The target is a DUF4258 domain-containing protein.

Target sequence: MPRLTKHSITRLEQRCGVSKKNAPTVAKRAFKRGITHAETHGNLHRFLDTLYLSQKKGTNMRIYGNAVYVFKEDVLITVINIPKNLMEDVKELKKMKGIS

Starting nanobody, numbered sequentially like the target: QVQLVESGGGLVQAGGSLRLSCAASRSLRDFFAIGWYRQAPGKQRELVADITILGYINYADSVKGRFTIARDNAKNTAYLQMNSLKPEDTAVYYCNALDLKNLARELWGQGTQVTVSS

Folding the sequences together gives this model.
């Protein structure tokens, strides 16, 4: 049941092409089905470490589609595009977890 | 209060080149990412290119091979080299930076007009 801010709705549209109407549904899917930080390895994990360690605390991240969904508690704060160089790592991880 | 100042826009003939600069008032290491978005008349603002603090780069498909993003940490400046410009590249180009310590905070420049004539 993630909540969205005006900022995160805007970022979803700009960075992921997700309409305002669809934003709550996509955020819910990312929260429930996304790959967690702990499930990542290698350079992808280090990328997420940079995001996590720069925050005070309480950040939950999910990889869903081609973006990182950044949550604090149940609030979607923003989405960050995954660099193309790391998308192969994401695809491999999705295959290992049976996610497409 | 951090500011981003763009420069280098203008009018250029198709096939020509421009280099955009984005000077930041703070160290580029304070940003998780810095880059460029553009907005053409009647269209939504779209990512053109960005570069992260770890050096990962993204390009929009429409500019790959023609545009190159770089940063100079010593000068706190990001650059967008735009080659082989097309009329379709006509837009206002905005520098954007994502605050490393507060991922909900973004900084935007005022924008610089790029106009590519045929």
């Amino acid at each position: 049941m993630p909540r969205l801010t005006k900022h995160s709705i805007t970022r979803l549209e700009q960075r992921c092409g997700v309409s305002k109407k669809n934003a709550p549904t996509v955020a819910k899917r990312a929260f429930k089905r996304g790959i967690t930080h702990a499930e990542t390895h290698g350079n992808l994990h280090r990328f997420l470490d940079t995001l996590y360690l720069s925050q005070k605390k309480g950040t939950n991240m999910r990889i869903y589609g081609n973006a990182v969904y950044v949550f604090k508690e149940d609030v979607l704060i923003t989405v960050i595009n995954i660099p193309k160089n790391l998308m192969e790592d994401v695809k491999e991880l999705k295959k290992m977890k049976g996610i497409s | 209060q951090v500011q981003l100042v763009e420069s280098g826009g203008g009018l250029v003939q198709a096939g020509g080149s421009l280099r955009l600069s984005c000077a930041a008032s703070r160290s580029l290491r304070d940003f998780f990412a810095i880059g460029w978005y553009r907005q053409a008349p009647g269209k939504q603002r779209e990512l053109v290119a960005d570069i992260t603090i770890l050096g990962y780069i993204n390009y929009a498909d429409s500019v790959k091979g023609r545009f190159t993003i770089a940063r100079d940490n010593a000068k706190n400046t990001a650059y967008l080299q735009m080659n082989s410009l097309k009329p379709e590249d006509t837009a206002v180009y905005y520098c954007n930076a994502l605050d490393l310590k507060n991922l909900a905070r973004e900084l935007w420049g005022q924008g610089t007009q790029v106009t590519v004539s045929s």

All structures and binding effects described here come from computation rather than measurement.

The first design introduces N96Q and A104Y into CDR3 of the starting nanobody, which has no reliable pose to define the old contacts. Following these mutations, the complex shows impaired predicted binding. Its pose is equally uncertain, leaving no structural explanation.

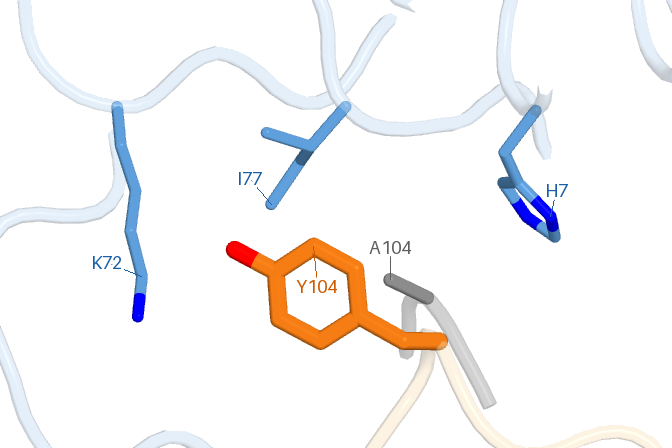
A104Y near target His7, Lys72 and Ile77, with the old side chain gray, the new one orange and target residues blue. Dashes in these pictures mark polar contacts in a single prediction; the text follows the consensus of the predictions, so the two can differ.

F32L in CDR1 and N96L in CDR3 are tried on the same unplaced parent. Predicted binding with this pair worsens. Again no dependable pose emerges to show why.

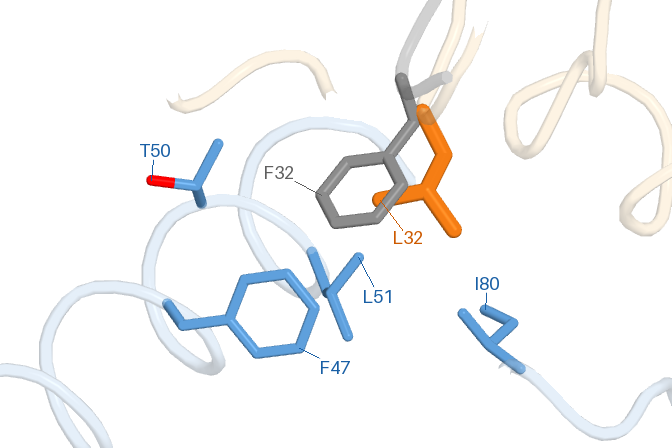
F32L with target Phe47, Thr50, Leu51 and Ile80.

T52M and N58S alter CDR2, and L98E alters CDR3, all at positions without established contacts. If these are introduced, the computed verdict is improvement, and this design becomes the parent (the best so far). A defined pose appears: binder Met52 lies against target Phe47 and Pro83, Ser58 grazes target Pro83 and Lys84, and Glu98 forms salt bridges with target Arg11 and Arg15. Nonpolar packing and charge pairing plausibly anchor it together.

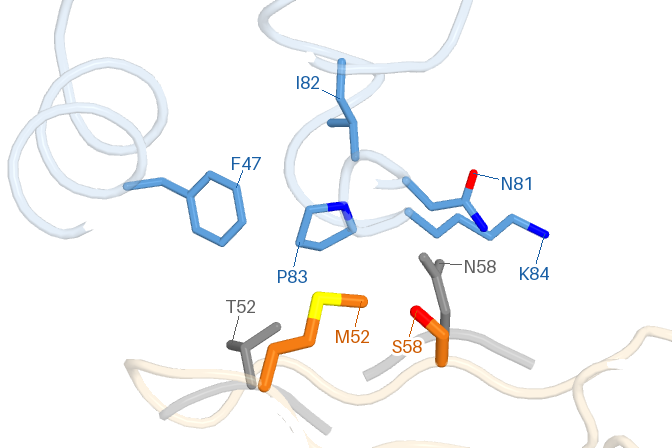
N58S and T52M with target Phe47, Pro83 and Lys84.

M52N and S58N replace the methionine on target Phe47 and Pro83 and the lightly touching serine. For this variant, predicted binding deteriorates sharply. The pose becomes uncertain although binder Glu98 remains, suggesting that the acid is insufficient alone. A short polar amide may be a poor substitute for methionine on this nonpolar surface.

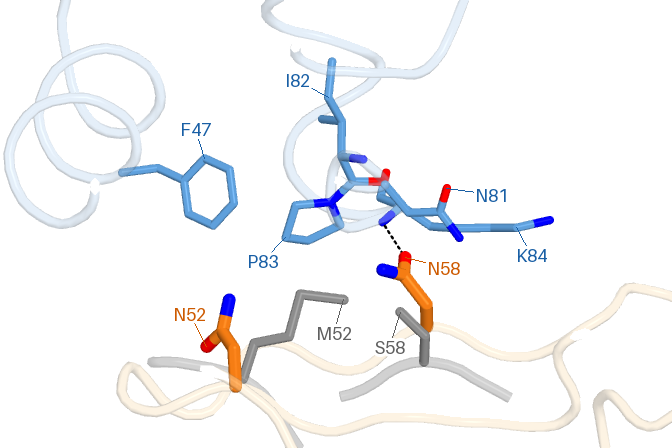
S58N and M52N with target Phe47, Pro83 and Lys84.

E98H removes the acid paired with target Arg11 and Arg15, while L103G removes a leucine nestled among target Leu51, Gln55, Val70 and Thr78. Following both, the modelled complex shows greatly impaired binding. No reliable pose survives. Histidine carries no negative charge and glycine has no side chain, so either loss could be responsible.

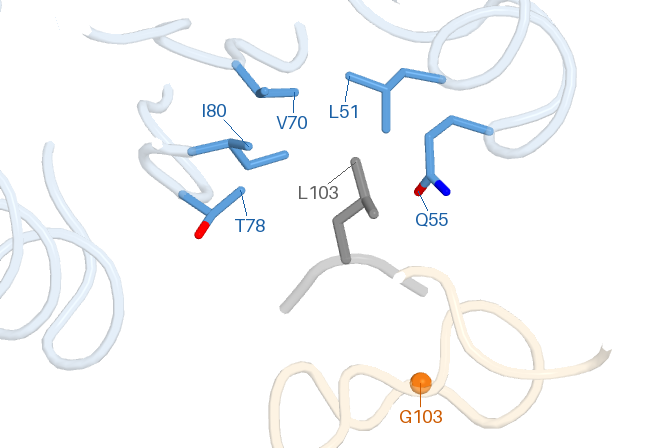
L103G, laid onto the parent's pose, with target Leu51, Gln55, Val70 and Thr78.

K101Y and A104Q change a lysine whose backbone hydrogen-bonds to target Gln55 and an alanine resting on target His7. Predicted binding with them improves greatly, giving a new parent. Binder Tyr101 leans on target Ser54, and Gln104 reaches both His7 and Ile77 of the target. Elsewhere, binder Asp61 gains a salt bridge to target Lys84. Broader CDR3 packing may explain the gain, though neither mutation is tested alone.

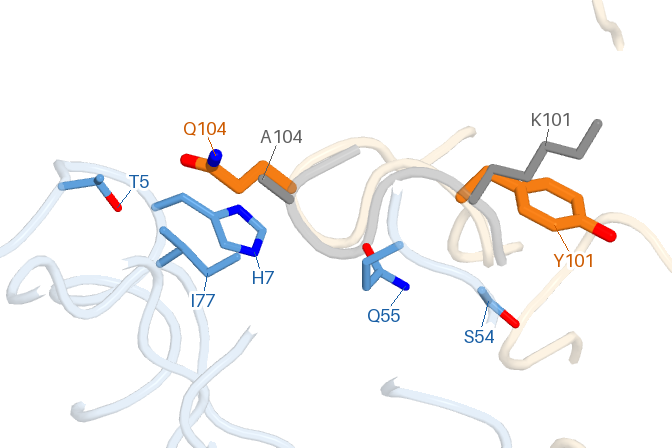
A104Q and K101Y with target His7, Ser54, Gln55 and Ile77.

F32M, I53Y and Q104S alter three packing residues: Phe32 meets target Phe47, Leu51 and Ile80; Ile53 meets target Phe47, Thr50 and Leu51; and Gln104 meets target His7 and Ile77. If all three are introduced, the predicted result is severe impairment. Binder Tyr53 keeps the old contacts and adds a hydrogen bond to the target's Phe47 backbone, but Met32 retains only Ile80, and Ser104 scarcely reaches its partners. Thinner packing may outweigh the added bond.

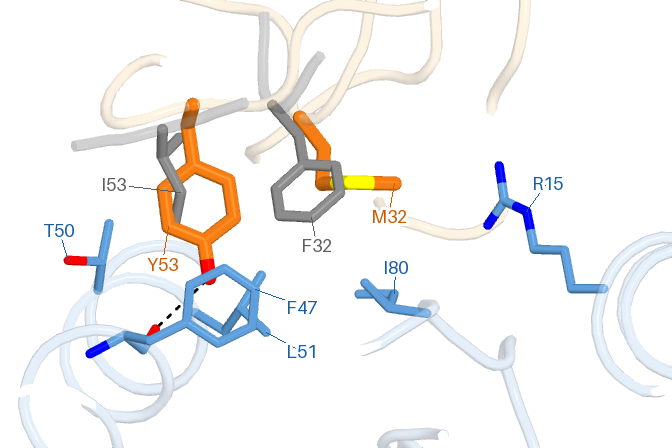
I53Y and F32M with target Phe47, Thr50, Leu51 and Ile80.

F32E, L54G and Y101V replace that same phenylalanine, a leucine against target Arg46 and the tyrosine on target Ser54. For this variant, binding probably deteriorates. The pose shifts, leaving binder Glu32 skimming target Ser54 and Gln55, Gly54 without a steady partner and Val101 on target Gln55. Binder Ile53 and Tyr56 also lose packing, while framework residues pick up target Gln14 and Arg15. A carboxylate likely suits the hydrophobic patch poorly.

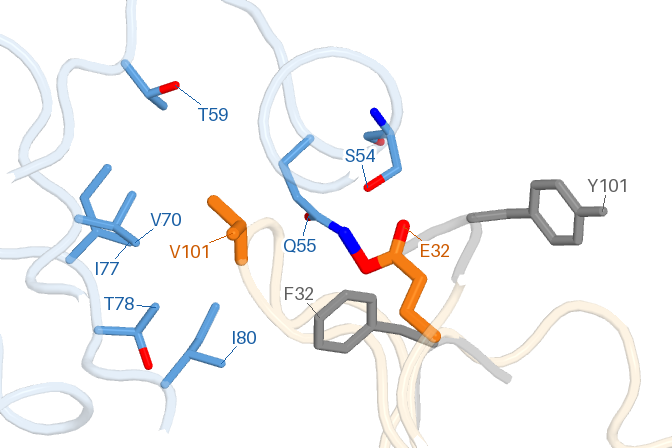
Y101V and F32E, with the old binder laid onto the new pose, near target Ser54, Gln55 and Ile80.

E98L and Q104S exchange the partner of target Arg11 and Arg15 and the glutamine on target His7 and Ile77. Following this pair, the complex shows much weaker predicted binding. Binder Leu98 finds target Ile80, Ser104 makes only glancing contact, and Ile53 leaves target Phe47 and Leu51. New hydrogen bonds elsewhere apparently cannot repay the lost salt bridges and packing.

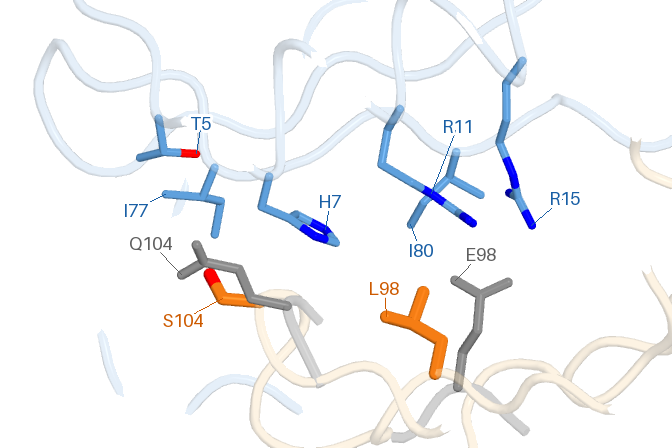
Q104S and E98L with target His7, Arg11, Arg15, Ile77 and Ile80.

F32G, Y56L and L103V shrink three side chains. Binder Phe32 and Leu103 flank target Leu51, while Tyr56 covers target Phe47, Pro83, Asn85 and Leu86. Expected binding with these mutations worsens markedly. The nanobody can no longer be placed reliably, perhaps because so much nonpolar surface disappears at once.

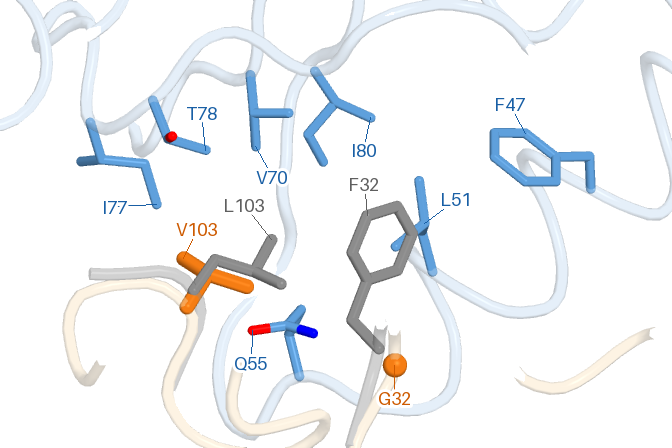
L103V and F32G, laid onto the parent's pose, with target Phe47, Leu51, Val70 and Ile80.

Y56W, Y101P and L103M replace the tyrosines on target Phe47 and Ser54 and the leucine against target Val70 and Thr78. If they are introduced, the computed verdict is major impairment. The pose is again unresolved. All three replacements are hydrophobic, so shape may matter: tryptophan is bulkier, proline restricts the backbone, and methionine lacks leucine's branch.

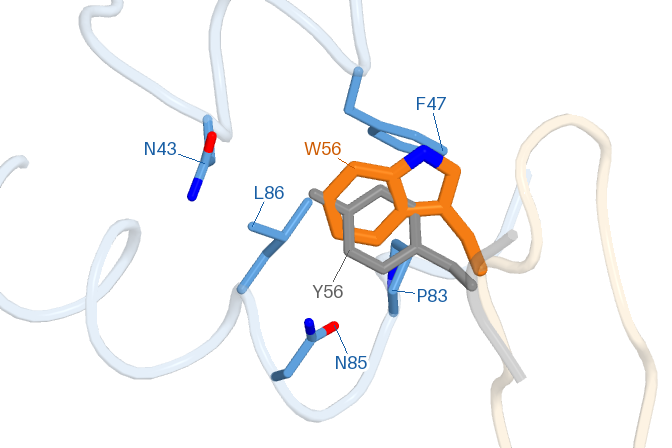
Y56W with target Phe47, Pro83, Asn85 and Leu86.

Y101H and E106P change the ring on target Ser54 and a second glutamate paired with target Arg11. For this variant, modelled binding deteriorates steeply. No dependable pose remains. Proline removes a charge and could distort CDR3, although histidine may share the blame.

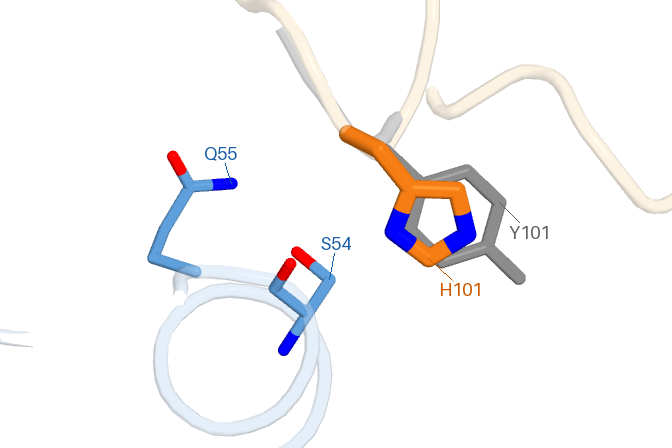
Y101H with target Ser54 and Gln55.

E98Q and Y101F make conservative changes opposite the target's arginine pair and Ser54, respectively. Following them, the complex shows strongly impaired predicted binding. Binder Phe101 still rests on Ser54, whereas Gln98 only brushes the arginines. Because glutamine closely matches glutamate in size, lost charge is the likelier cause, though the missing tyrosine hydroxyl could contribute.

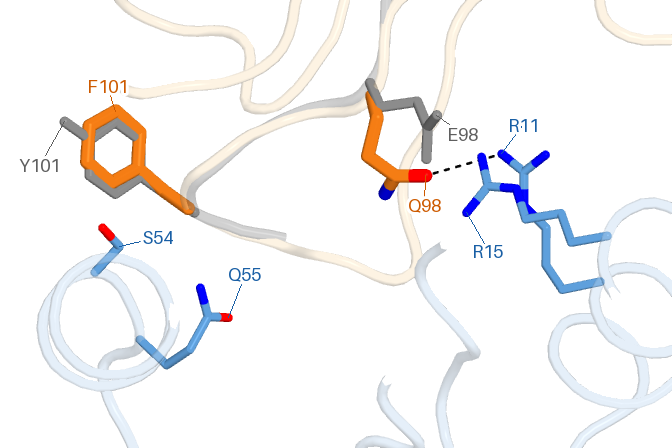
E98Q and Y101F with target Arg11, Arg15 and Ser54.

L103Y and Q104E alter neighbors that contact target Leu51, Gln55, Val70 and Thr78, and target His7 and Ile77, respectively. Predicted binding with them worsens substantially. Binder Tyr103 keeps the packing and hydrogen-bonds to target His7, Leu51 and Ser54, but Glu104 makes little contact and Phe32 leaves target Phe47. The larger ring or the new charge may disturb the surrounding fit.

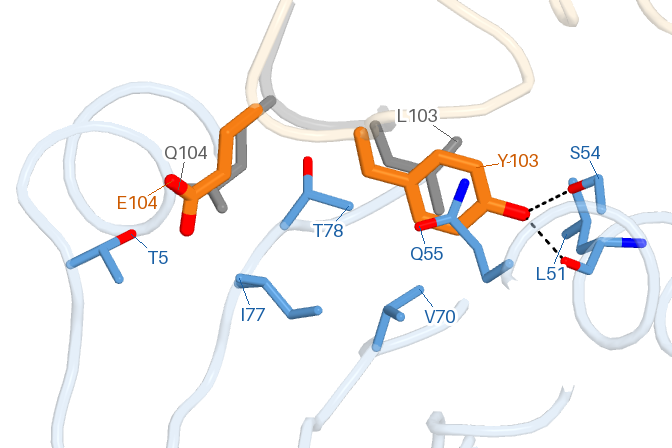
L103Y and Q104E with target Leu51, Ser54, Val70 and Ile77.

M52T and Q104G shorten residues resting, in this parent, on target Pro83 and on target His7 and Ile77. If both are introduced, a large impairment is expected. Binder Thr52 has no steady contact, and Gly104 hardly any. The pose shifts, so that binder Asp50 pairs with target Arg11 and Arg15 while Phe32 and Ile53 leave target Phe47. The longer side chains may help hold the nanobody in register.

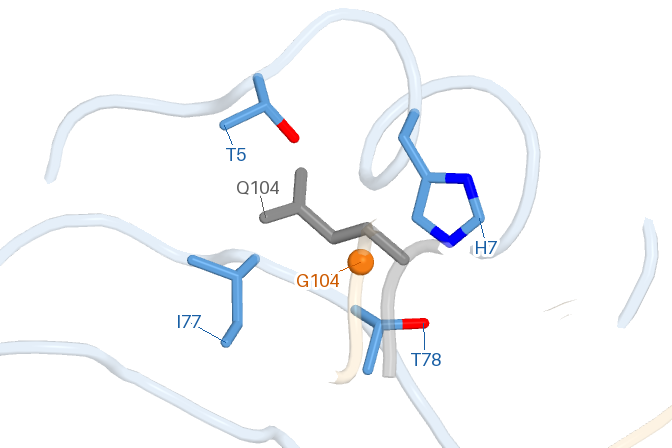
Q104G with target His7, Ile77 and Thr78.

F32L and S58N replace the phenylalanine on target Phe47, Leu51 and Ile80 and a serine that now has no steady partner. For this variant, binding probably improves, and both mutations are kept. Binder Leu32 touches only Ile80, while the restored Asn58 lies against target Lys84 and hydrogen-bonds to its backbone. Binder Met52 regains target Phe47, Leu103 reaches target Ile80, and Lys64 no longer sits near the like-charged target Lys84. These adjustments may together explain the gain. Each mutation appeared earlier in a poorer design, so its effect likely depends on the accompanying changes.

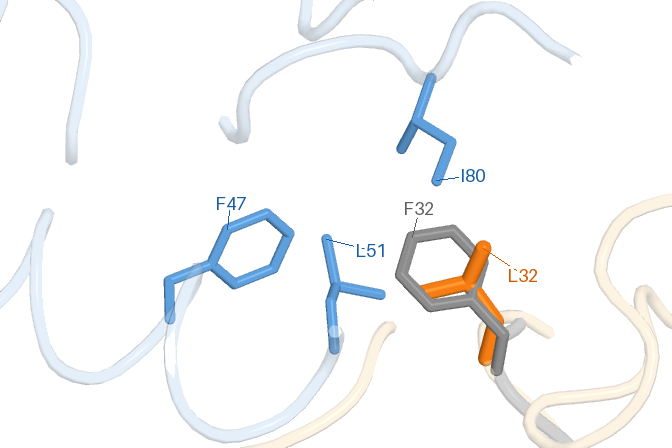
F32L with target Phe47, Leu51 and Ile80.

This design is the best overall, with far better predicted binding than the start and a confidently modelled interface. It carries F32L, T52M, L98E, K101Y and A104Q.

Final sequence: QVQLVESGGGLVQAGGSLRLSCAASRSLRDFLAIGWYRQAPGKQRELVADIMILGYINYADSVKGRFTIARDNAKNTAYLQMNSLKPEDTAVYYCNAEDLYNLQRELWGQGTQVTVSS

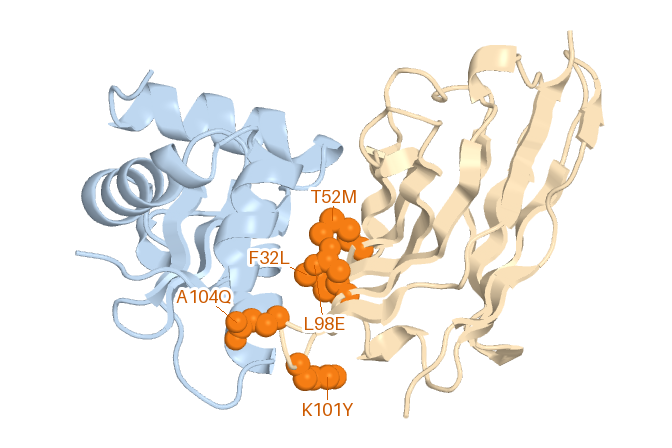
The whole final complex, with the target pale blue, the binder pale orange and side chains that differ from the start as orange spheres.

The predictions favor a binder that joins hydrophobic packing to charge pairing. In CDR2, Met52, Ile53 and Tyr56 surround target Phe47, Leu54 lies along target Arg46, and the Asn58 amide engages the target's Lys84 backbone. Leucines at binder positions 32 and 103 cover target Ile80, with the latter also reaching Val70 and Thr78. Binder Glu98 supplies negative charge to target Arg11 and Arg15, supported by Glu106 at Arg11. Binder Leu100 and Tyr101 rest on target Ser54, and Gln104 offers a long, neutral side chain to target His7 and Ile77.

The changes to avoid, judging from mutations tested only in combination, are removing either glutamate's charge, shortening residue 52 or 104, replacing Tyr56 or Leu103, and putting glycine or an acid at position 32. Extra hydrogen bonds do not appear to compensate when the packing around target Phe47 is lost.